# Variants of a minibinder against a TubC docking domain protein

The target was a TubC N-terminal docking domain-containing protein from Alphaproteobacteria.

Target sequence: MSVIDRIRAHGGEVIRDGHRFRLRRGRLSDDAVAWIAAHKREVMREVWPDFDDWEERAAIREFDGGQEREEAEREAYREVMERAPCF

Starting binder sequence: GNGEWLQFYFGGPLMLIIILLAMLGRPATPASIQNLTPKERKQLKKMMKEEKKEKKRRYLRRRHHRRHHHHRHQ

Folding the sequences together gives this model.
């Protein structure tokens, strides 16, 4: 059972919001919410196919380019979404 | 009432605060999140530094792997 399926079973929901996600808690316990926070990368991979590409671009900007983390993340998001294929 | 929504940011302090409170056995209520003790705030700063180091290690590991498989001439 995926993390998303387990969240929904407890009345919760996950929605991608740009390079972040929103969690509707429902009946999830404090421990479950802490677990989700600790595994945010796994959650994001389930809801955003481009997550690994975005994470790599953000890391290049932050660690090789010296950008502040929040700026690196925003600019990486723009780069990924501007290169997304058109259907 | 309205459903409760939490906004999860990568690298934001909220995720680390939630983890910290769970480690201490405290509830992740708005009051607890907003009223960290000075000792808890110091631990949060340490966790933020550790998260950045882990993120950097993951990145350097990926860059090292890519560098061994990368061909610049086309």
């Amino acid at each position: 059972m995926s993390v998303i399926d387990r969240i929904r079973a407890h009345g919760g929901e996950v929605i991608r919001d740009g390079h972040r996600f929103r969690l509707r808690r429902g009946r999830l316990s404090d421990d479950a919410v802490a677990w989700i926070a600790a595994h945010k990368r796994e959650v994001m991979r389930e809801v955003w196919p481009d997550f690994d590409d975005w994470e790599e671009r953000a890391a290049i900007r932050e660690f090789d380019g010296g950008q502040e983390r929040e700026e690196a993340e925003r600019e990486a998001y723009r780069e990924v979404m501007e290169r997304a294929p058109c259907f | 009432g309205n459903g409760e929504w939490l906004q999860f940011y990568f690298g934001g302090p909220l995720m680390l605060i939630i983890i910290l409170l769970a480690m201490l056995g405290r509830p992740a209520t708005p009051a607890s999140i907003q009223n960290l003790t000075p000792k808890e705030r110091k631990q949060l700063k340490k966790m933020m530094k550790e998260e950045k180091k882990e993120k950097k290690r993951r990145y350097l590991r990926r860059r090292h792997h890519r560098r061994h498989h990368h061909h610049r001439h086309q």

All structures and effects on binding described here were computed, not measured.

## 1. W5G

The first swap removed the side chain of Trp5, which lay in the binder's strand against the target's Ile15, Arg22, Leu23 and Arg24. The mutant ranked about level with the starting design, which remained the template for further swaps. Glycine held no stable contact, and hydrogen bonds from binder Glu4 to target Arg25 and binder Gln7 to target Asp17 disappeared. The broad indole ring apparently contributed less than its contacts suggested.

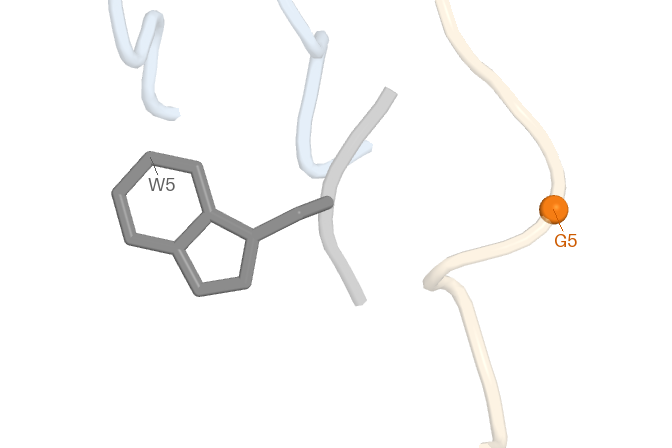
W5G, with the old binder overlaid on the new pose, the old side chain gray and the new residue orange; target residues, otherwise blue, are too distant to be drawn. Dashes in these pictures mark polar contacts in a single prediction; a bond that most other predictions lack is treated as absent in the text.

## 2. F8E

F8E placed a charge in the strand, where Phe8 touched target Phe21, Leu23 and Ala37 and shared a backbone hydrogen bond with Phe21. Its ranking hardly changed. Glu8 only grazed the target and binder Gln7 lost its bond to Asp17, but binder Phe10 now reached Phe21, perhaps compensating.

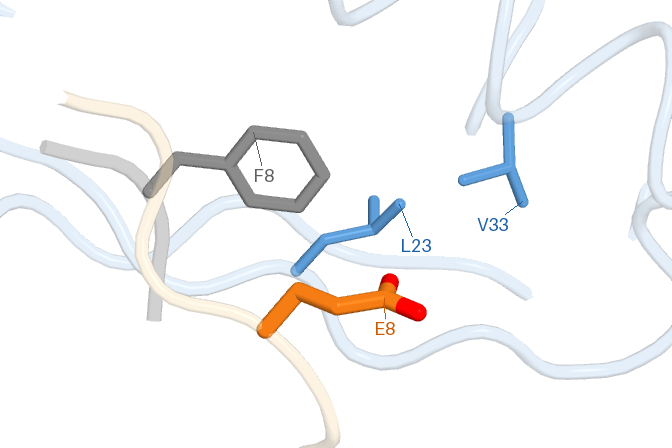
F8E near target Leu23 and Val33, with the old binder overlaid on the new pose.

## 3. Y59I and R62Y

Both swaps fell in the binder's third helix. Tyr59 rested on target Glu56, Ala59, Ile60, Phe63 and Asp64, hydrogen-bonding to the last, while Arg62 formed a salt bridge with Glu56 near the target's like-charged Arg41. By the model, this mutant was far less likely to bind. It could not be placed reliably, so its contacts were unknown. Losing both an aromatic anchor and a charge pair on this acidic surface was a plausible cause, although neither swap was tested alone.

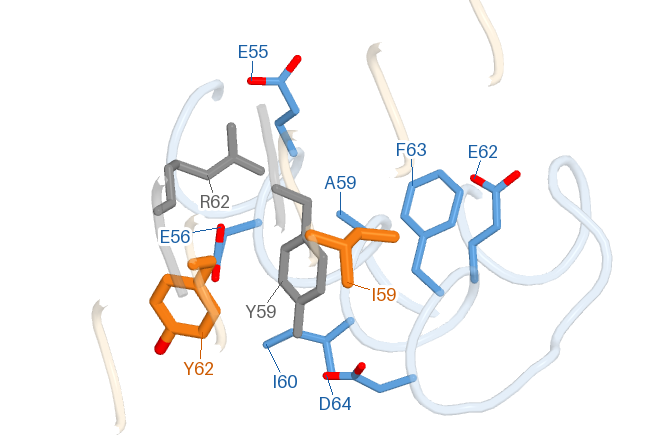
Y59I and R62Y, overlaid on the earlier pose, with target Glu56, Ile60, Phe63 and Asp64.

## 4. E4Q

E4Q neutralised a loop residue whose backbone bonded to that of target Arg25. The mutant ranked much as the template did. Gln4 kept the bond, as expected of an interaction that did not involve the side chain.

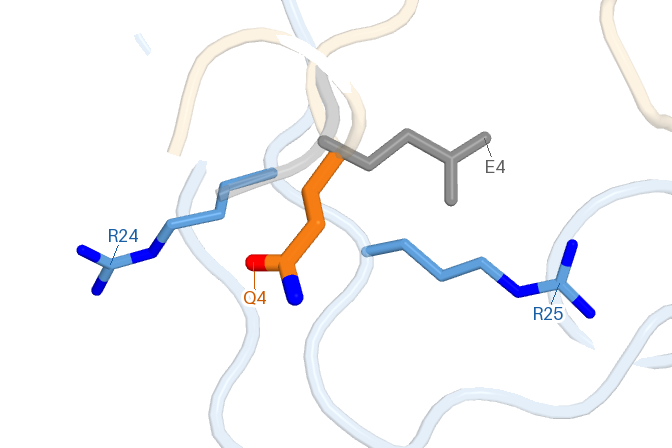
E4Q beside target Arg24 and Arg25.

## 5. M15A and K55R

Met15, in the binder's first helix, touched target Phe21, Ala37 and Lys40. Lys55, in the third, formed salt bridges with target Glu62 and Glu73 and lay against Phe63, near the positive Arg69. Together the swaps ranked better, and this mutant became the template.

Ala15 retained contact with Ala37 and Lys40. Arg55 kept Glu62 and Phe63, gave up Glu73 and leaned on Arg69 despite their shared charge. Binder Leu6 and Ile18 gained contacts with target Leu23 and Ala37, respectively, and the backbone of binder Gly11 bonded to Glu73. The binder may have settled more closely, but the credit could not be divided between the swaps.

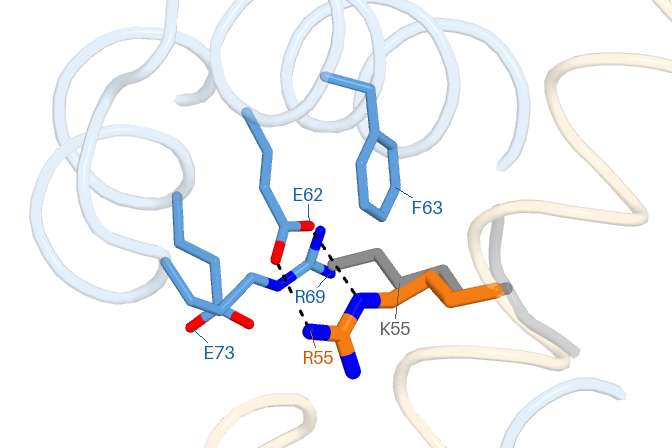
K55R among target Glu62, Phe63, Arg69 and Glu73.

## 6. F10R and G11S

In the loop after the binder's strand, Phe10 nestled among target Lys40, Arg41, Met44, Phe51 and Trp54, and Gly11 bonded through its backbone to Glu73. Replacing both made binding less likely, by the model. Arg10 still touched the two aromatic rings, bonded to Lys40 through the backbone and paired with target Glu55, while Ser11 hydrogen-bonded to Glu73. However, the new positive charge sat near Lys40 and Arg41, and binder Ala15, Ala28 and Tyr59 lost contacts. The pocket probably preferred a neutral ring, though losing glycine's flexibility could also have mattered.

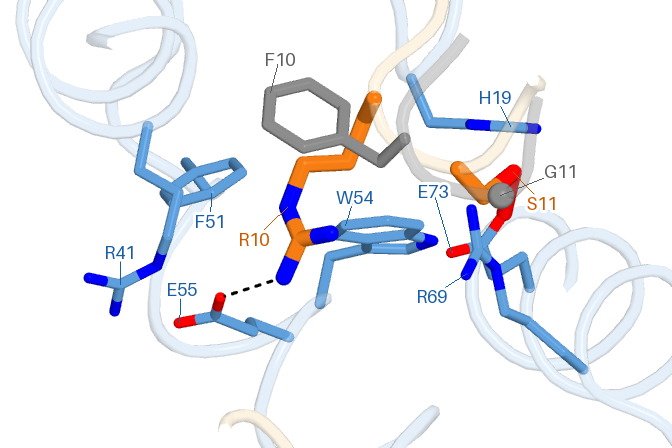
F10R and G11S with target Arg41, Phe51, Trp54, Glu55 and Glu73.

## 7. W5F and Q7E

In this template's strand, Trp5 covered target Glu13, Ile15 and Arg22 through Arg24, while Gln7 touched Arg22 and hydrogen-bonded to Asp17. The double swap left the ranking essentially unchanged. Phe5 kept all but Glu13. Glu7 formed a salt bridge with target Arg20 but approached the acidic Asp17, so attraction and repulsion may have cancelled.

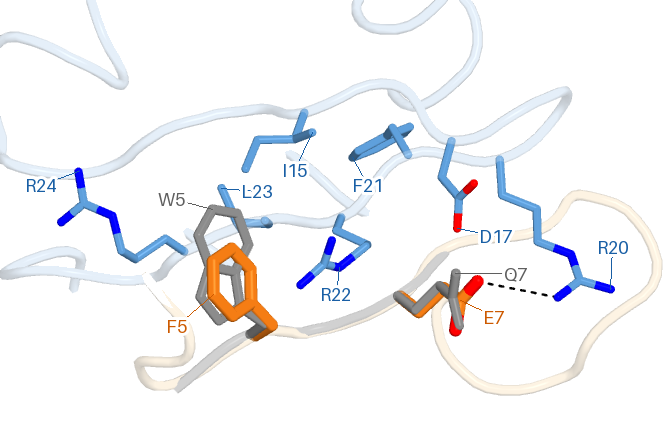
W5F and Q7E with target Ile15, Asp17, Arg20 and Arg22.

## 8. W5G

W5G was repeated on the newer template, removing the ring that spanned target Glu13, Ile15 and Arg22 through Arg24. The model found this mutant about as likely to bind. Gly5 merely brushed target Leu23, again suggesting that the side chain was dispensable.

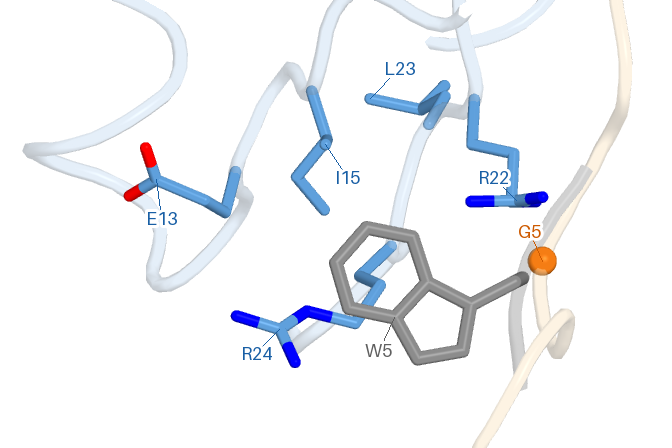
W5G facing target Glu13, Ile15, Arg22, Leu23 and Arg24.

## 9. F8I

A branched aliphatic residue replaced binder Phe8, which adjoined target Phe21, Leu23 and Ala37. The mutant ranked neither clearly better nor worse, and was not carried forward. Its pose shifted: the Ile8 backbone paired with Leu23, binder Phe10 took over the backbone bond to Phe21, and binder Tyr9 gained contacts as Trp5 lost some. The strand seemed able to slide into a comparable alternative pairing.

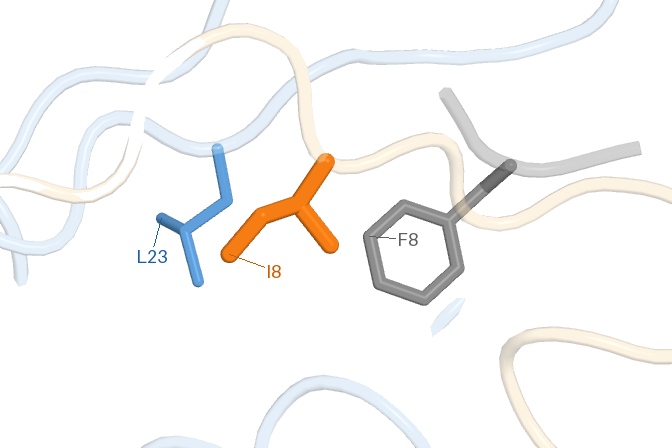
F8I beside target Leu23, with the old binder overlaid on the new pose.

## 10. R55L and Y59F

These third-helix swaps removed polar groups. Arg55 paired with target Glu62 and touched Phe63 and Arg69, while Tyr59 lay along the target helix and hydrogen-bonded to Asp64. A worse ranking resulted. Leu55 touched only Phe63, and Phe59 kept most ring contacts but lost target Glu56 and the hydrogen bond. Hydrophobic contact alone appeared insufficient here, although either swap could have been responsible.

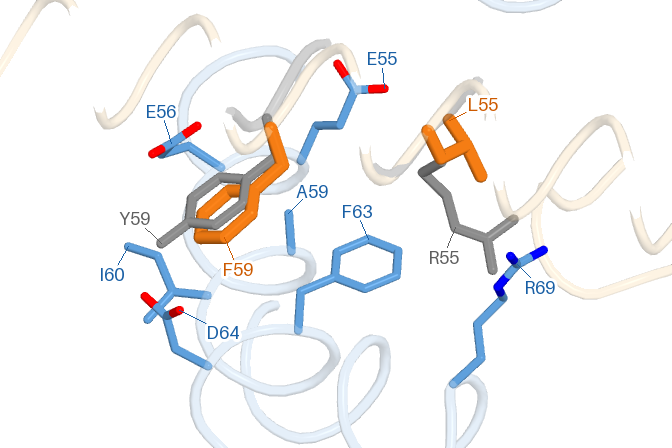
R55L and Y59F with target Glu56, Ile60, Phe63, Asp64 and Arg69.

## 11. Y9W

Y9W enlarged a binder loop residue that leaned on target Arg20. Predicted binding was little affected. Trp9 met the same arginine, and its larger ring apparently added nothing useful.

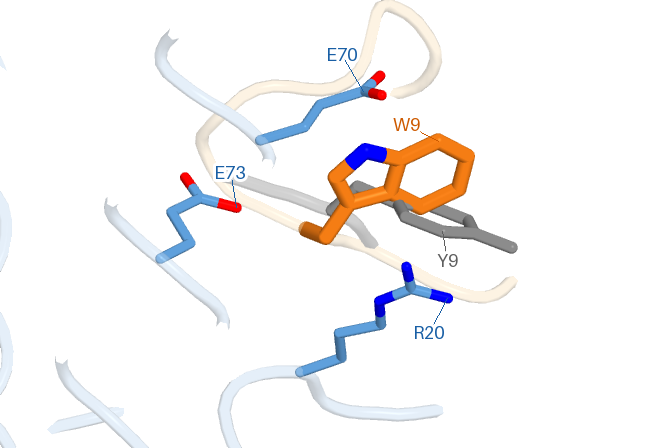
Y9W with target Arg20, Glu70 and Glu73.

## 12. E4V and E51D

The binder's Glu4 made a backbone bond to target Arg25, and its third-helix Glu51 formed a salt bridge with target Lys40. With both swapped, the mutant ranked on a par with the template. Val4 only skimmed the target around Arg25, and the shorter Asp51 made just a glancing contact with target Arg69. Neither original interaction seemed essential.

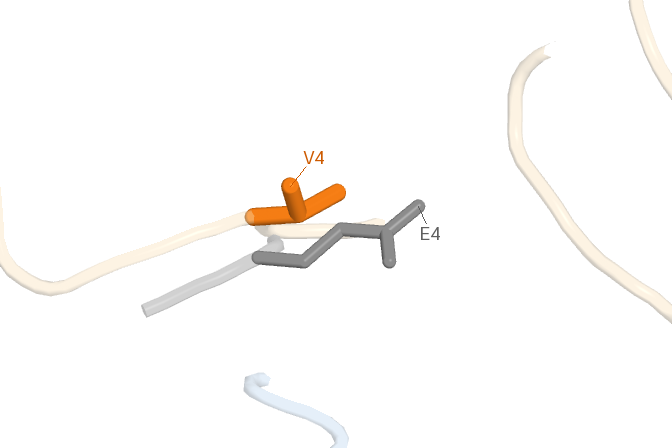
E4V, with no target residue near enough to be drawn.

## 13. A28V

A28V enlarged a binder loop residue that made a backbone hydrogen bond to target Asp30. This mutant was more likely to bind, by the model, and became the template. Val28 kept that bond, added another to target Arg25 and rested against Asp30. Its branched side chain may have supplied contact surface while steadying the loop.

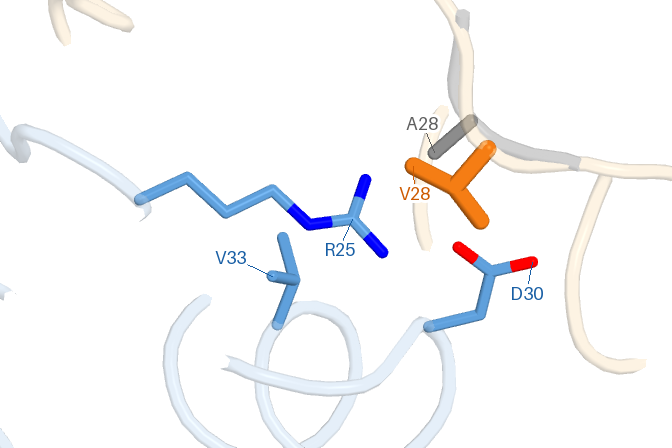
A28V with target Arg25, Asp30 and Val33.

## 14. R58K

Arg58, in the binder's third helix, paired with target Glu55 while lying against the like-charged Arg41. Lysine there made no appreciable difference to the ranking. Lys58 had no persistent partner, binder Glu51 switched from target Lys40 to Arg41, and binder Arg55 came near Arg41 too. The lost salt bridge may have been offset by this reshuffling of charges.

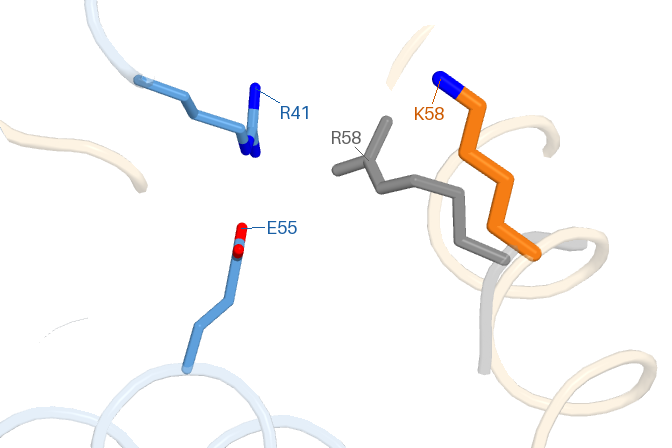
R58K with target Arg41 and Glu55.

## 15. Y9S

Y9S put a small polar residue where the binder's tyrosine ring had met target Arg20. The mutant ranked better and was adopted as the template. Ser9 still touched Arg20 and gained a backbone hydrogen bond to target Lys40. Since tryptophan had brought no benefit, a smaller residue may have helped by letting the loop backbone approach the target.

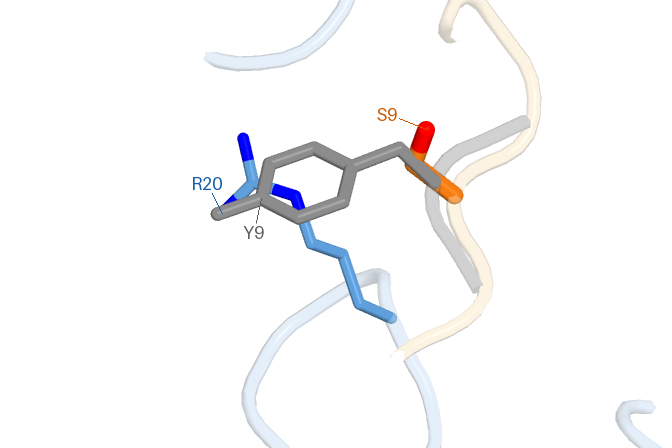
Y9S beside target Arg20.

## 16. W5F

W5F alone shrank the strand's ring over target Glu13, Ile15 and Arg22 through Arg24. The ranking held steady, and the template was retained. Phe5 lost Glu13 while binder Leu6 gained contact with target Leu23, consistent with a position tolerant of very different sizes.

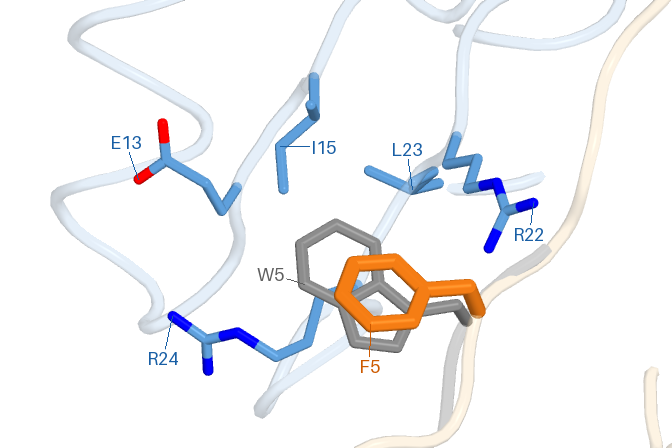
W5F with target Glu13, Ile15, Arg22, Leu23 and Arg24.

## The final design and the target's preferences

The best design was mutant 15, which carried M15A, K55R, A28V and Y9S. It ranked far better than the start, and its interface was predicted with confidence.

Final binder sequence: GNGEWLQFSFGGPLALIIILLAMLGRPVTPASIQNLTPKERKQLKKMMKEEKKERKRRYLRRRHHRRHHHHRHQ

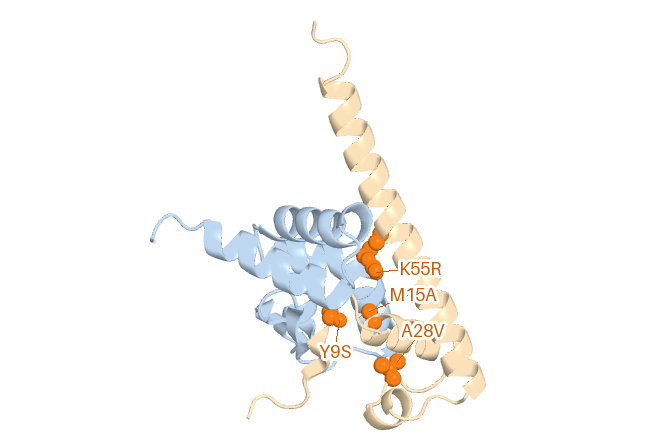
The final complex, with the target pale blue, the binder pale orange and side chains changed from the start as orange spheres.

The predictions favored a binder that met the target's acidic helical face with both charge and aromatic surface. Binder Tyr59 offered a ring and a hydrogen bond to target Asp64, flanked by Arg55, Arg62, Arg63 and Arg66, which paired with target carboxylates. A second apparent anchor was binder Phe10, followed by glycine, in the pocket lined by target Met44, Phe51 and Trp54. Both assignments rested on contacts and double swaps.

Elsewhere on the binder, the model favored compact residues: serine at 9, valine at 28, and alanine at 15 when combined with Arg55. Ile18 and Ile19 supplied hydrophobic contact but were never varied. The strand paired with the target through its backbone and tolerated the side chains tried at 5, 7 and 8, while extra bulk at 9 gained nothing. The combinations to avoid, by these predictions, were arginine at 10 with serine at 11, loss of the polar groups at 55 and 59, and above all the joint replacement of Tyr59 and Arg62.